Side-chain replacements in a nanobody against an Emiliania huxleyi protein

The target was a ubiquitin-like domain-containing protein from Emiliania huxleyi.

Target sequence: MGCTIAVKVVDQDGREDAYIVEMDNSLAPMTDQYCHTRGIGDSSRSTLRFLFDGERVNSHQTPRMLELEDGDCIDVMTEQLGGVEYGSRGDHGADQYSIHTYLP

Starting nanobody, numbered sequentially along the chain: QVQLVETGGGLVQAGGSLRLSCAASGNDFIVLIMGWYRQAPGKQRELVAAISSDGITIYADSVQGRFTISRDNAKNAVYLQMNSLTPEDTAVYFCNAYVTPPADRRRLYSYWGQGTQVTVSS

All structures and effects on binding were computational predictions, not measurements.

The first mutant combined S52T and I58K in the binder's CDR2. S52 had touched target I99 and hydrogen-bonded to its backbone, while I58 lay against target T101. All told, the mutant was predicted to bind far more weakly than the starting design, which remained the current lead. T52 moved to target T101, K58 met target I20 and L103, and binder L32 left target A18. Losing the serine's hydrogen bond may have contributed.

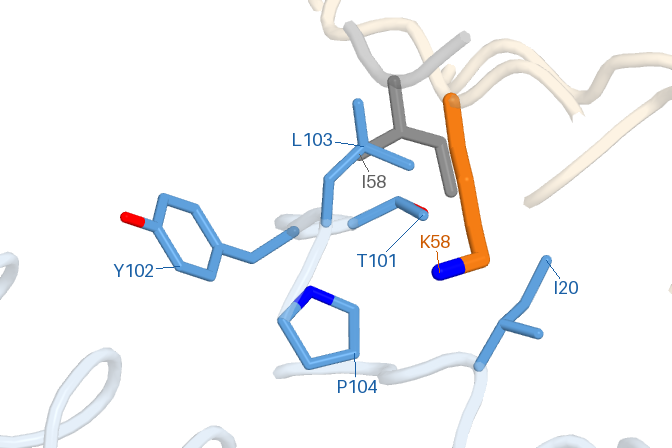
I58K near target I20, T101 and L103, with the old side chain gray, the new one orange and target residues blue. Only one of the repeated predictions is pictured each time, with dashes for its possible hydrogen bonds; a bond that most other predictions lack is treated as absent in the text.

Y98E and L108K both altered CDR3. Y98 had touched target A6 and D70, hydrogen-bonding to the latter; L108 had covered target A6, V7, K8 and G71, with a backbone-to-backbone hydrogen bond to G71. With these replacements, the binder likely ranked far below the current lead. No reliable pose emerged. Plausibly, glutamate near target D70 and lysine near target K8 set like charges together while removing nonpolar surface.

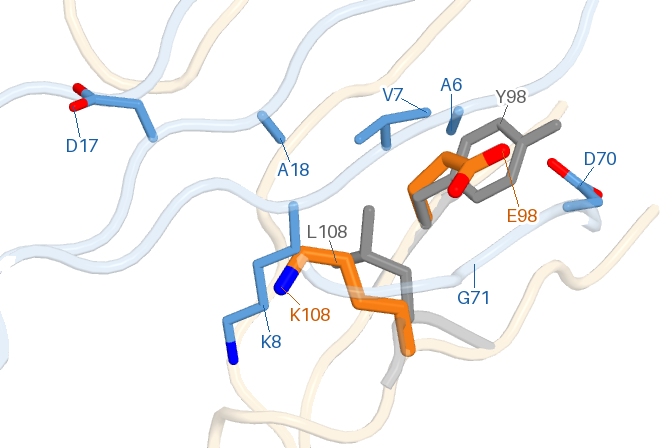
L108K and Y98E laid onto the earlier pose, near target A6, K8, D70 and G71.

The next mutant carried I58F and R107L. I58 had rested on target T101, and R107, in CDR3, had formed a salt bridge with target D72 and a hydrogen bond to the backbone of target D70. So edited, the binder was expected to bind much less strongly. F58 only grazed target E22, and L107 hydrogen-bonded through its backbone to target K8. Binder R105 gained contact with target E16, but binder L108 lost its bond to target G71, suggesting that the loop had been unseated.

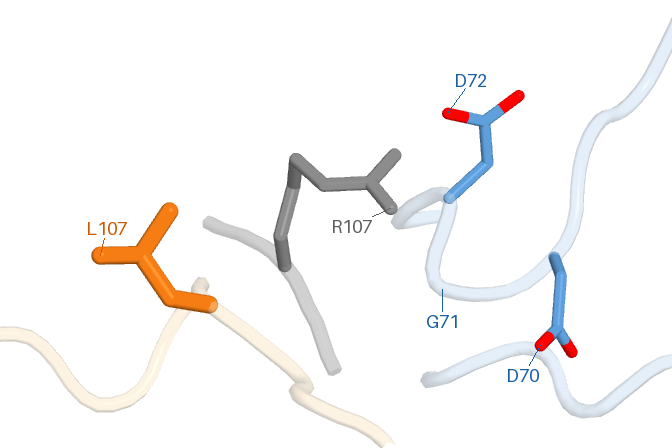
R107L beside target D70, G71 and D72.

I33Y and L108F introduced aromatic rings in CDR1 and CDR3. I33 had lain on target A18 and I20, and L108 on target A6 to K8 and G71. The pair appeared to impair predicted binding severely. The binder could not be placed with confidence, perhaps because one or both rings were too bulky for these sites.

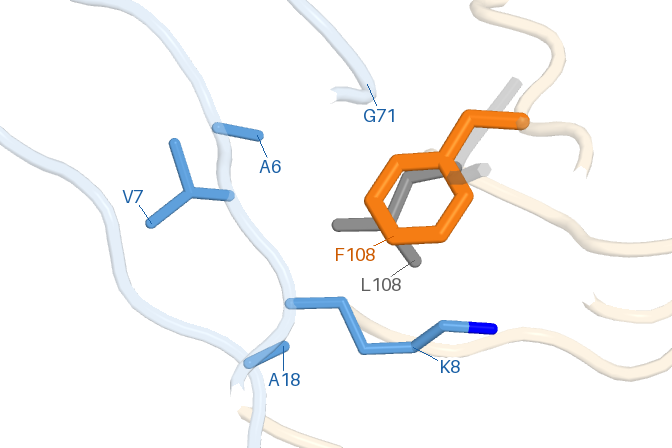
L108F near target A6, V7, K8 and G71.

I33M was paired with S52L, changing the binder's contact with target A18 and I20 and its hydrogen bond to target I99. These replacements yielded a much looser predicted binder. M33 kept both partners, but L52 lay against target Y19, and binder L32 lost target A18. Leucine has no hydroxyl to preserve the serine's bond, a possible cost, although the methionine could not be cleared.

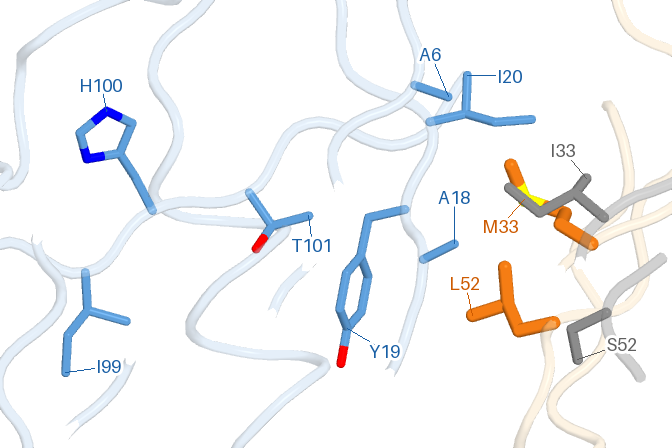
I33M and S52L near target A18, Y19, I20 and I99.

L32R, in CDR1, was combined with I58K. L32 had touched target A18 and I99, and I58 target T101. In this mutant, the predicted association was stronger than in the starting design, and it became the current lead. The pose shifted: R32 formed a salt bridge with target E16, despite the nearby positive charge of target K8, while K58 lay on target I20 and paired with target E22. Binder Y98 also reached target I20. The two new charge pairs probably explained the gain. Since I58K had fared poorly alongside S52T, its value seemed to depend on the accompanying replacement.

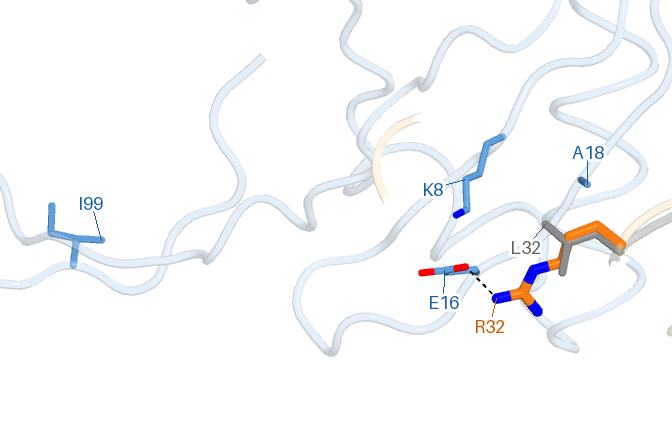
L32R with target K8, E16, A18 and I99.

On this background came I56L in CDR2 and R107T. I56 had touched target Q33, while R107 now only brushed target K8 and G71. All told, the mutant was computed to bind far more weakly than the current lead. The pose moved, yet L56 kept target Q33 and added target Y19, and T107 made the same faint contacts as arginine. These contacts did not explain the loss.

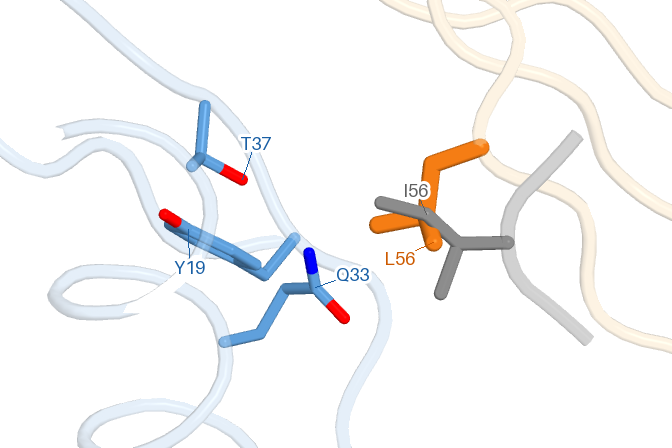
I56L near target Y19, Q33 and T37.

D54E lengthened a CDR2 acid that sat close to the like-charged target D17, and L108G removed the side chain covering target A6 to K8 and G71. With both, the binder likely ranked far below the current lead. It adopted a different pose in which neither new residue held a steady contact. The leucine may have been an anchor that glycine could not supply.

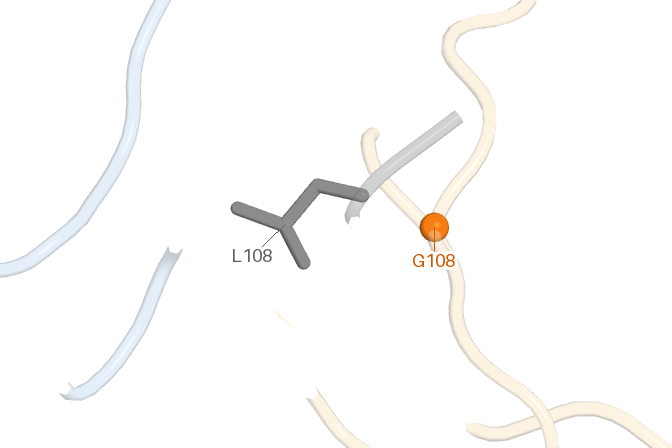
L108G, with the old binder laid onto the new pose and no target residue close enough to be drawn.

R32G and I33L changed neighbors in CDR1. R32 had paired with target E16, and I33 had spanned target A18, Y19 and I20. The edited binder was expected to bind much less strongly, and no dependable pose was found. Glycine removed the charge and may have loosened the loop, while leucine moved the branch point of a side chain that probably needed a close fit.

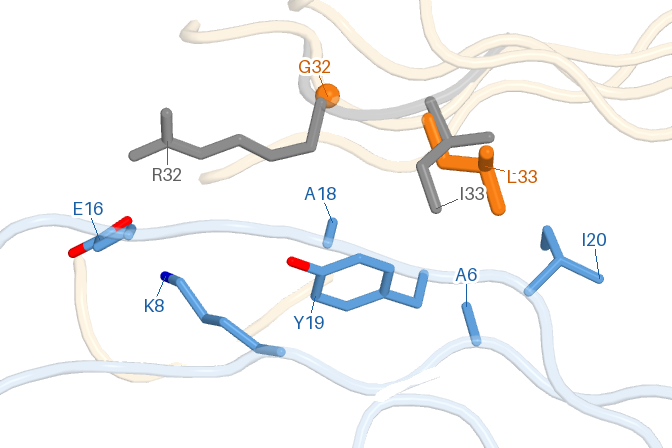
I33L and R32G laid onto the earlier pose, near target E16, A18, Y19 and I20.

Y59V changed a CDR2 residue with no steady target contact, and T100I a CDR3 residue hydrogen-bonded to target K8. Together they appeared to impair predicted binding. V59 grazed target M1, and I100 touched target K8 without the hydrogen bond. Binder R32 drew away from that lysine and bonded to the backbone of target E16. The lysine's amino group was probably better served by a hydroxyl than by hydrocarbon.

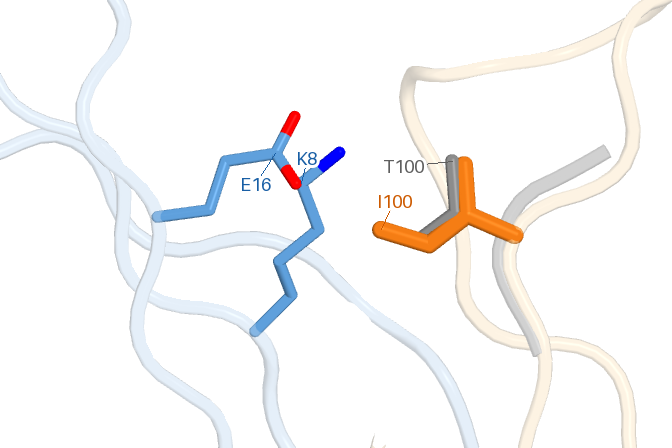
T100I near target K8 and E16.

R32A was tested with R107K. R32 had supplied a salt bridge to target E16, whereas R107 had only skimmed target K8 and G71. The combination yielded a looser predicted binder than the current lead. In a shifted pose, A32 touched target I99, K107 bonded to the backbone of target D70 and paired with target D72, and binder K58 reached target L103. These gains apparently did not offset losing the arginine's bridge and the contacts of binder I33 and I56 with target Y19 and Q33, respectively.

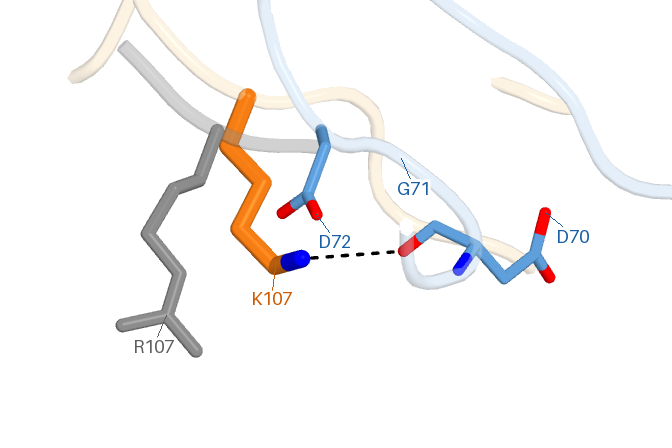
R107K beside target D70, G71 and D72.

I33L was next paired with R106P in CDR3. I33 had covered target A18 to I20, and R106 had lain on target C73 and formed a salt bridge with target D75. The modelled association was far weaker than in the current lead. The pose shifted, L33 lost target Y19, and P106 made only a backbone hydrogen bond to target K8. Binder R105 took over target D75, but binder Y98 lost target I20 and binder T100 its bond to target K8. Proline may have reshaped the loop, though the leucine could also have contributed.

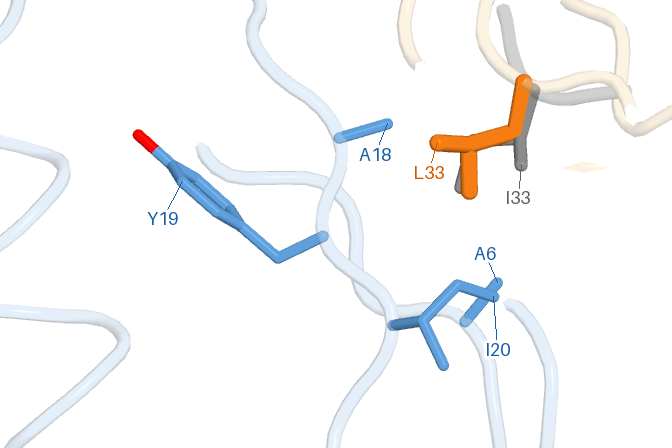
I33L near target A6, A18, Y19 and I20.

R32Y and R106G replaced the arginines paired with target E16 and D75, respectively. All told, the mutant was predicted to bind more weakly. In a shifted pose, Y32 hydrogen-bonded to target K8 and E16 and touched target A18 and I99, while G106 scarcely reached target C73. The binder gained contacts with target H100 and T101 but lost those with target Y19 and Q33. The added contacts seemingly could not make up for two salt bridges.

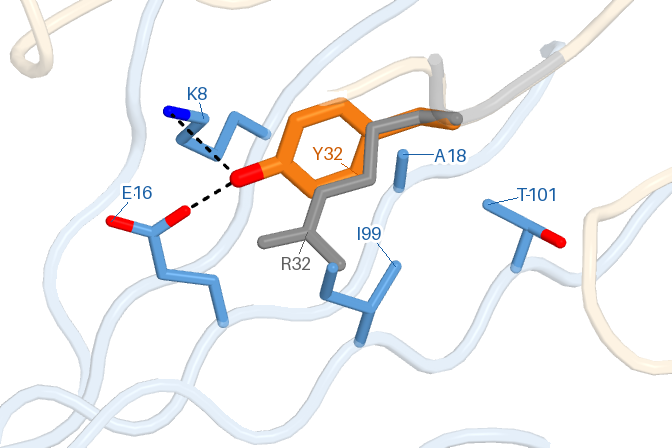
R32Y, with the old binder laid onto the new pose, near target K8, E16, A18 and I99.

I33P and I56T replaced the isoleucines resting on target A18 to I20 and on target Q33. With these replacements, the binder likely ranked far below the current lead. No pose could be assigned confidently. Both reduced the nonpolar surface on offer, and proline may also have distorted CDR1.

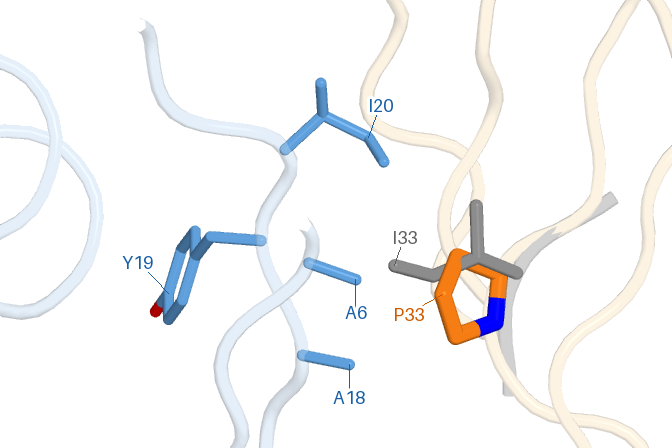
I33P laid onto the earlier pose, near target A18, Y19 and I20.

R106Y and L108F put two rings into CDR3, where R106 had engaged target C73 and D75 and L108 had covered target A6 to K8 and G71. This mutant was expected to bind much less strongly, and its placement was unresolved. Tyrosine could not form the salt bridge, and phenylalanine may again have been too large.

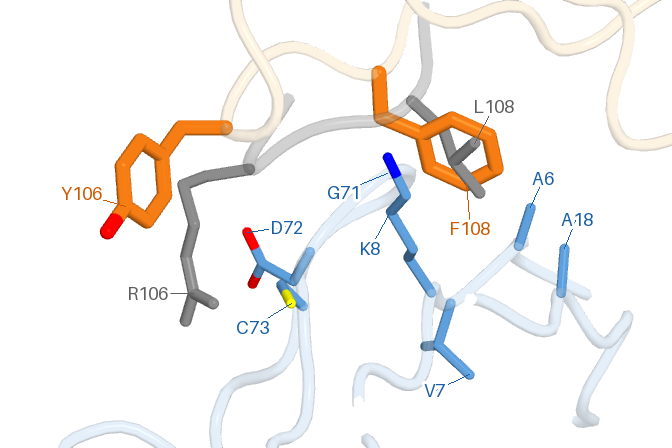
L108F and R106Y laid onto the earlier pose, near target A6, K8, G71 and C73.

D54N was combined with A103D in CDR3. D54 had sat near target D17, and A103 had made no steady contact. The pair appeared to improve predicted binding, and this mutant became the current lead. N54 hydrogen-bonded to target D17, while D103 remained without a steady partner. The amide probably turned a repulsion into an attraction, although the two replacements were not tested apart.

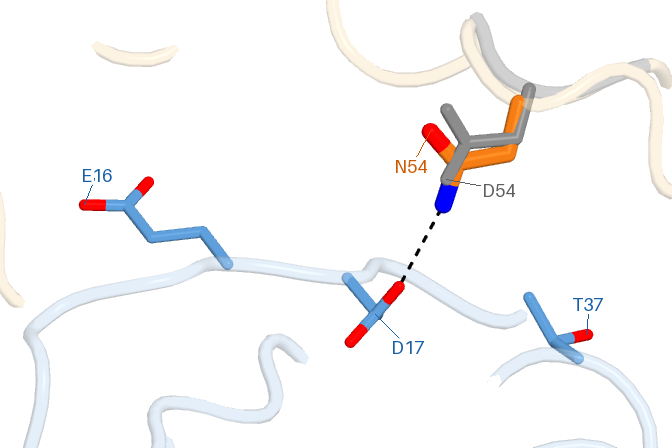
D54N near target E16, D17 and T37.

I33W and N54Y enlarged the residue lying on target A18 to I20 and the one bonded to target D17. Applied to the current lead, they yielded a far looser predicted binder with no trustworthy pose. The rings may have crowded the interface, and tyrosine was unlikely to reproduce the short amide's hydrogen bond.

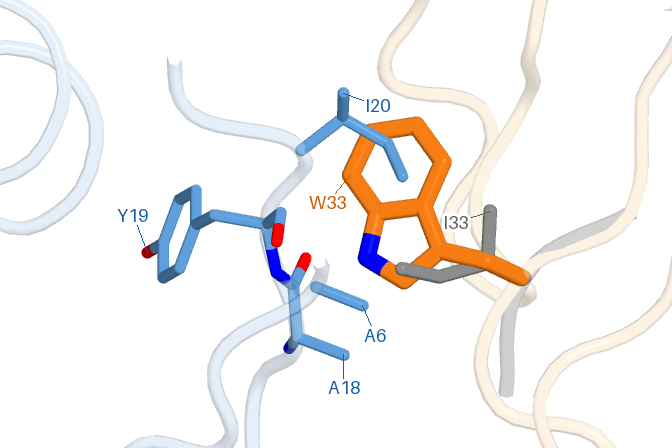
I33W laid onto the earlier pose, near target A6, A18, Y19 and I20.

The best design overall carried L32R, D54N, I58K and A103D. It was predicted to bind far better than the starting nanobody, with a confidently modelled interface.

Final sequence: QVQLVETGGGLVQAGGSLRLSCAASGNDFIVRIMGWYRQAPGKQRELVAAISSNGITKYADSVQGRFTISRDNAKNAVYLQMNSLTPEDTAVYFCNAYVTPPDDRRRLYSYWGQGTQVTVSS

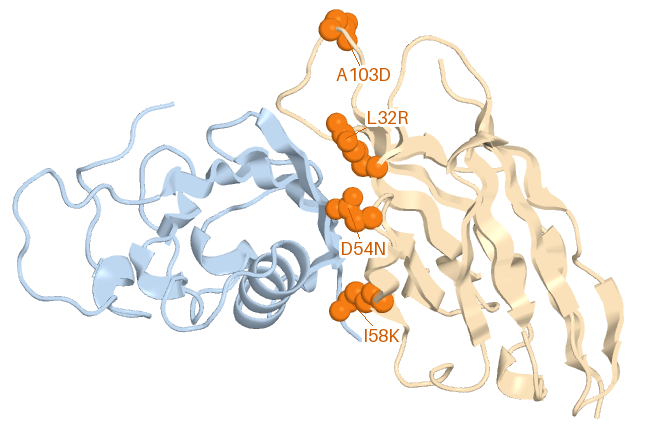
The final complex, with the target pale blue, the binder pale orange and side chains that differ from the start as orange spheres.

The predictions favored a nonpolar center on the target's strands: binder I33 on target A18 to I20, binder L108 on target A6 to K8 with its backbone bonded to target G71, and binder Y98 on target A6, I20 and D70. Around it, they favored positive side chains facing the target's acids. In the final model, binder R32 and R105 paired with target E16, binder K58 with target E22, binder R106 with target D75, and binder R107 with target D72. Small neutral polar groups suited two other sites, binder N54 at target D17 and binder T100 at target K8, while binder I56 rested on target Q33.

The predictions argued against an acid facing target D17, against removing the arginines at binder positions 32, 106 and 107, and against changing binder I33 or L108, where every mutant fared far worse, whether the new residue was aromatic, small or similar in size. Because all replacements came in pairs, these preferences remained inferences about individual positions.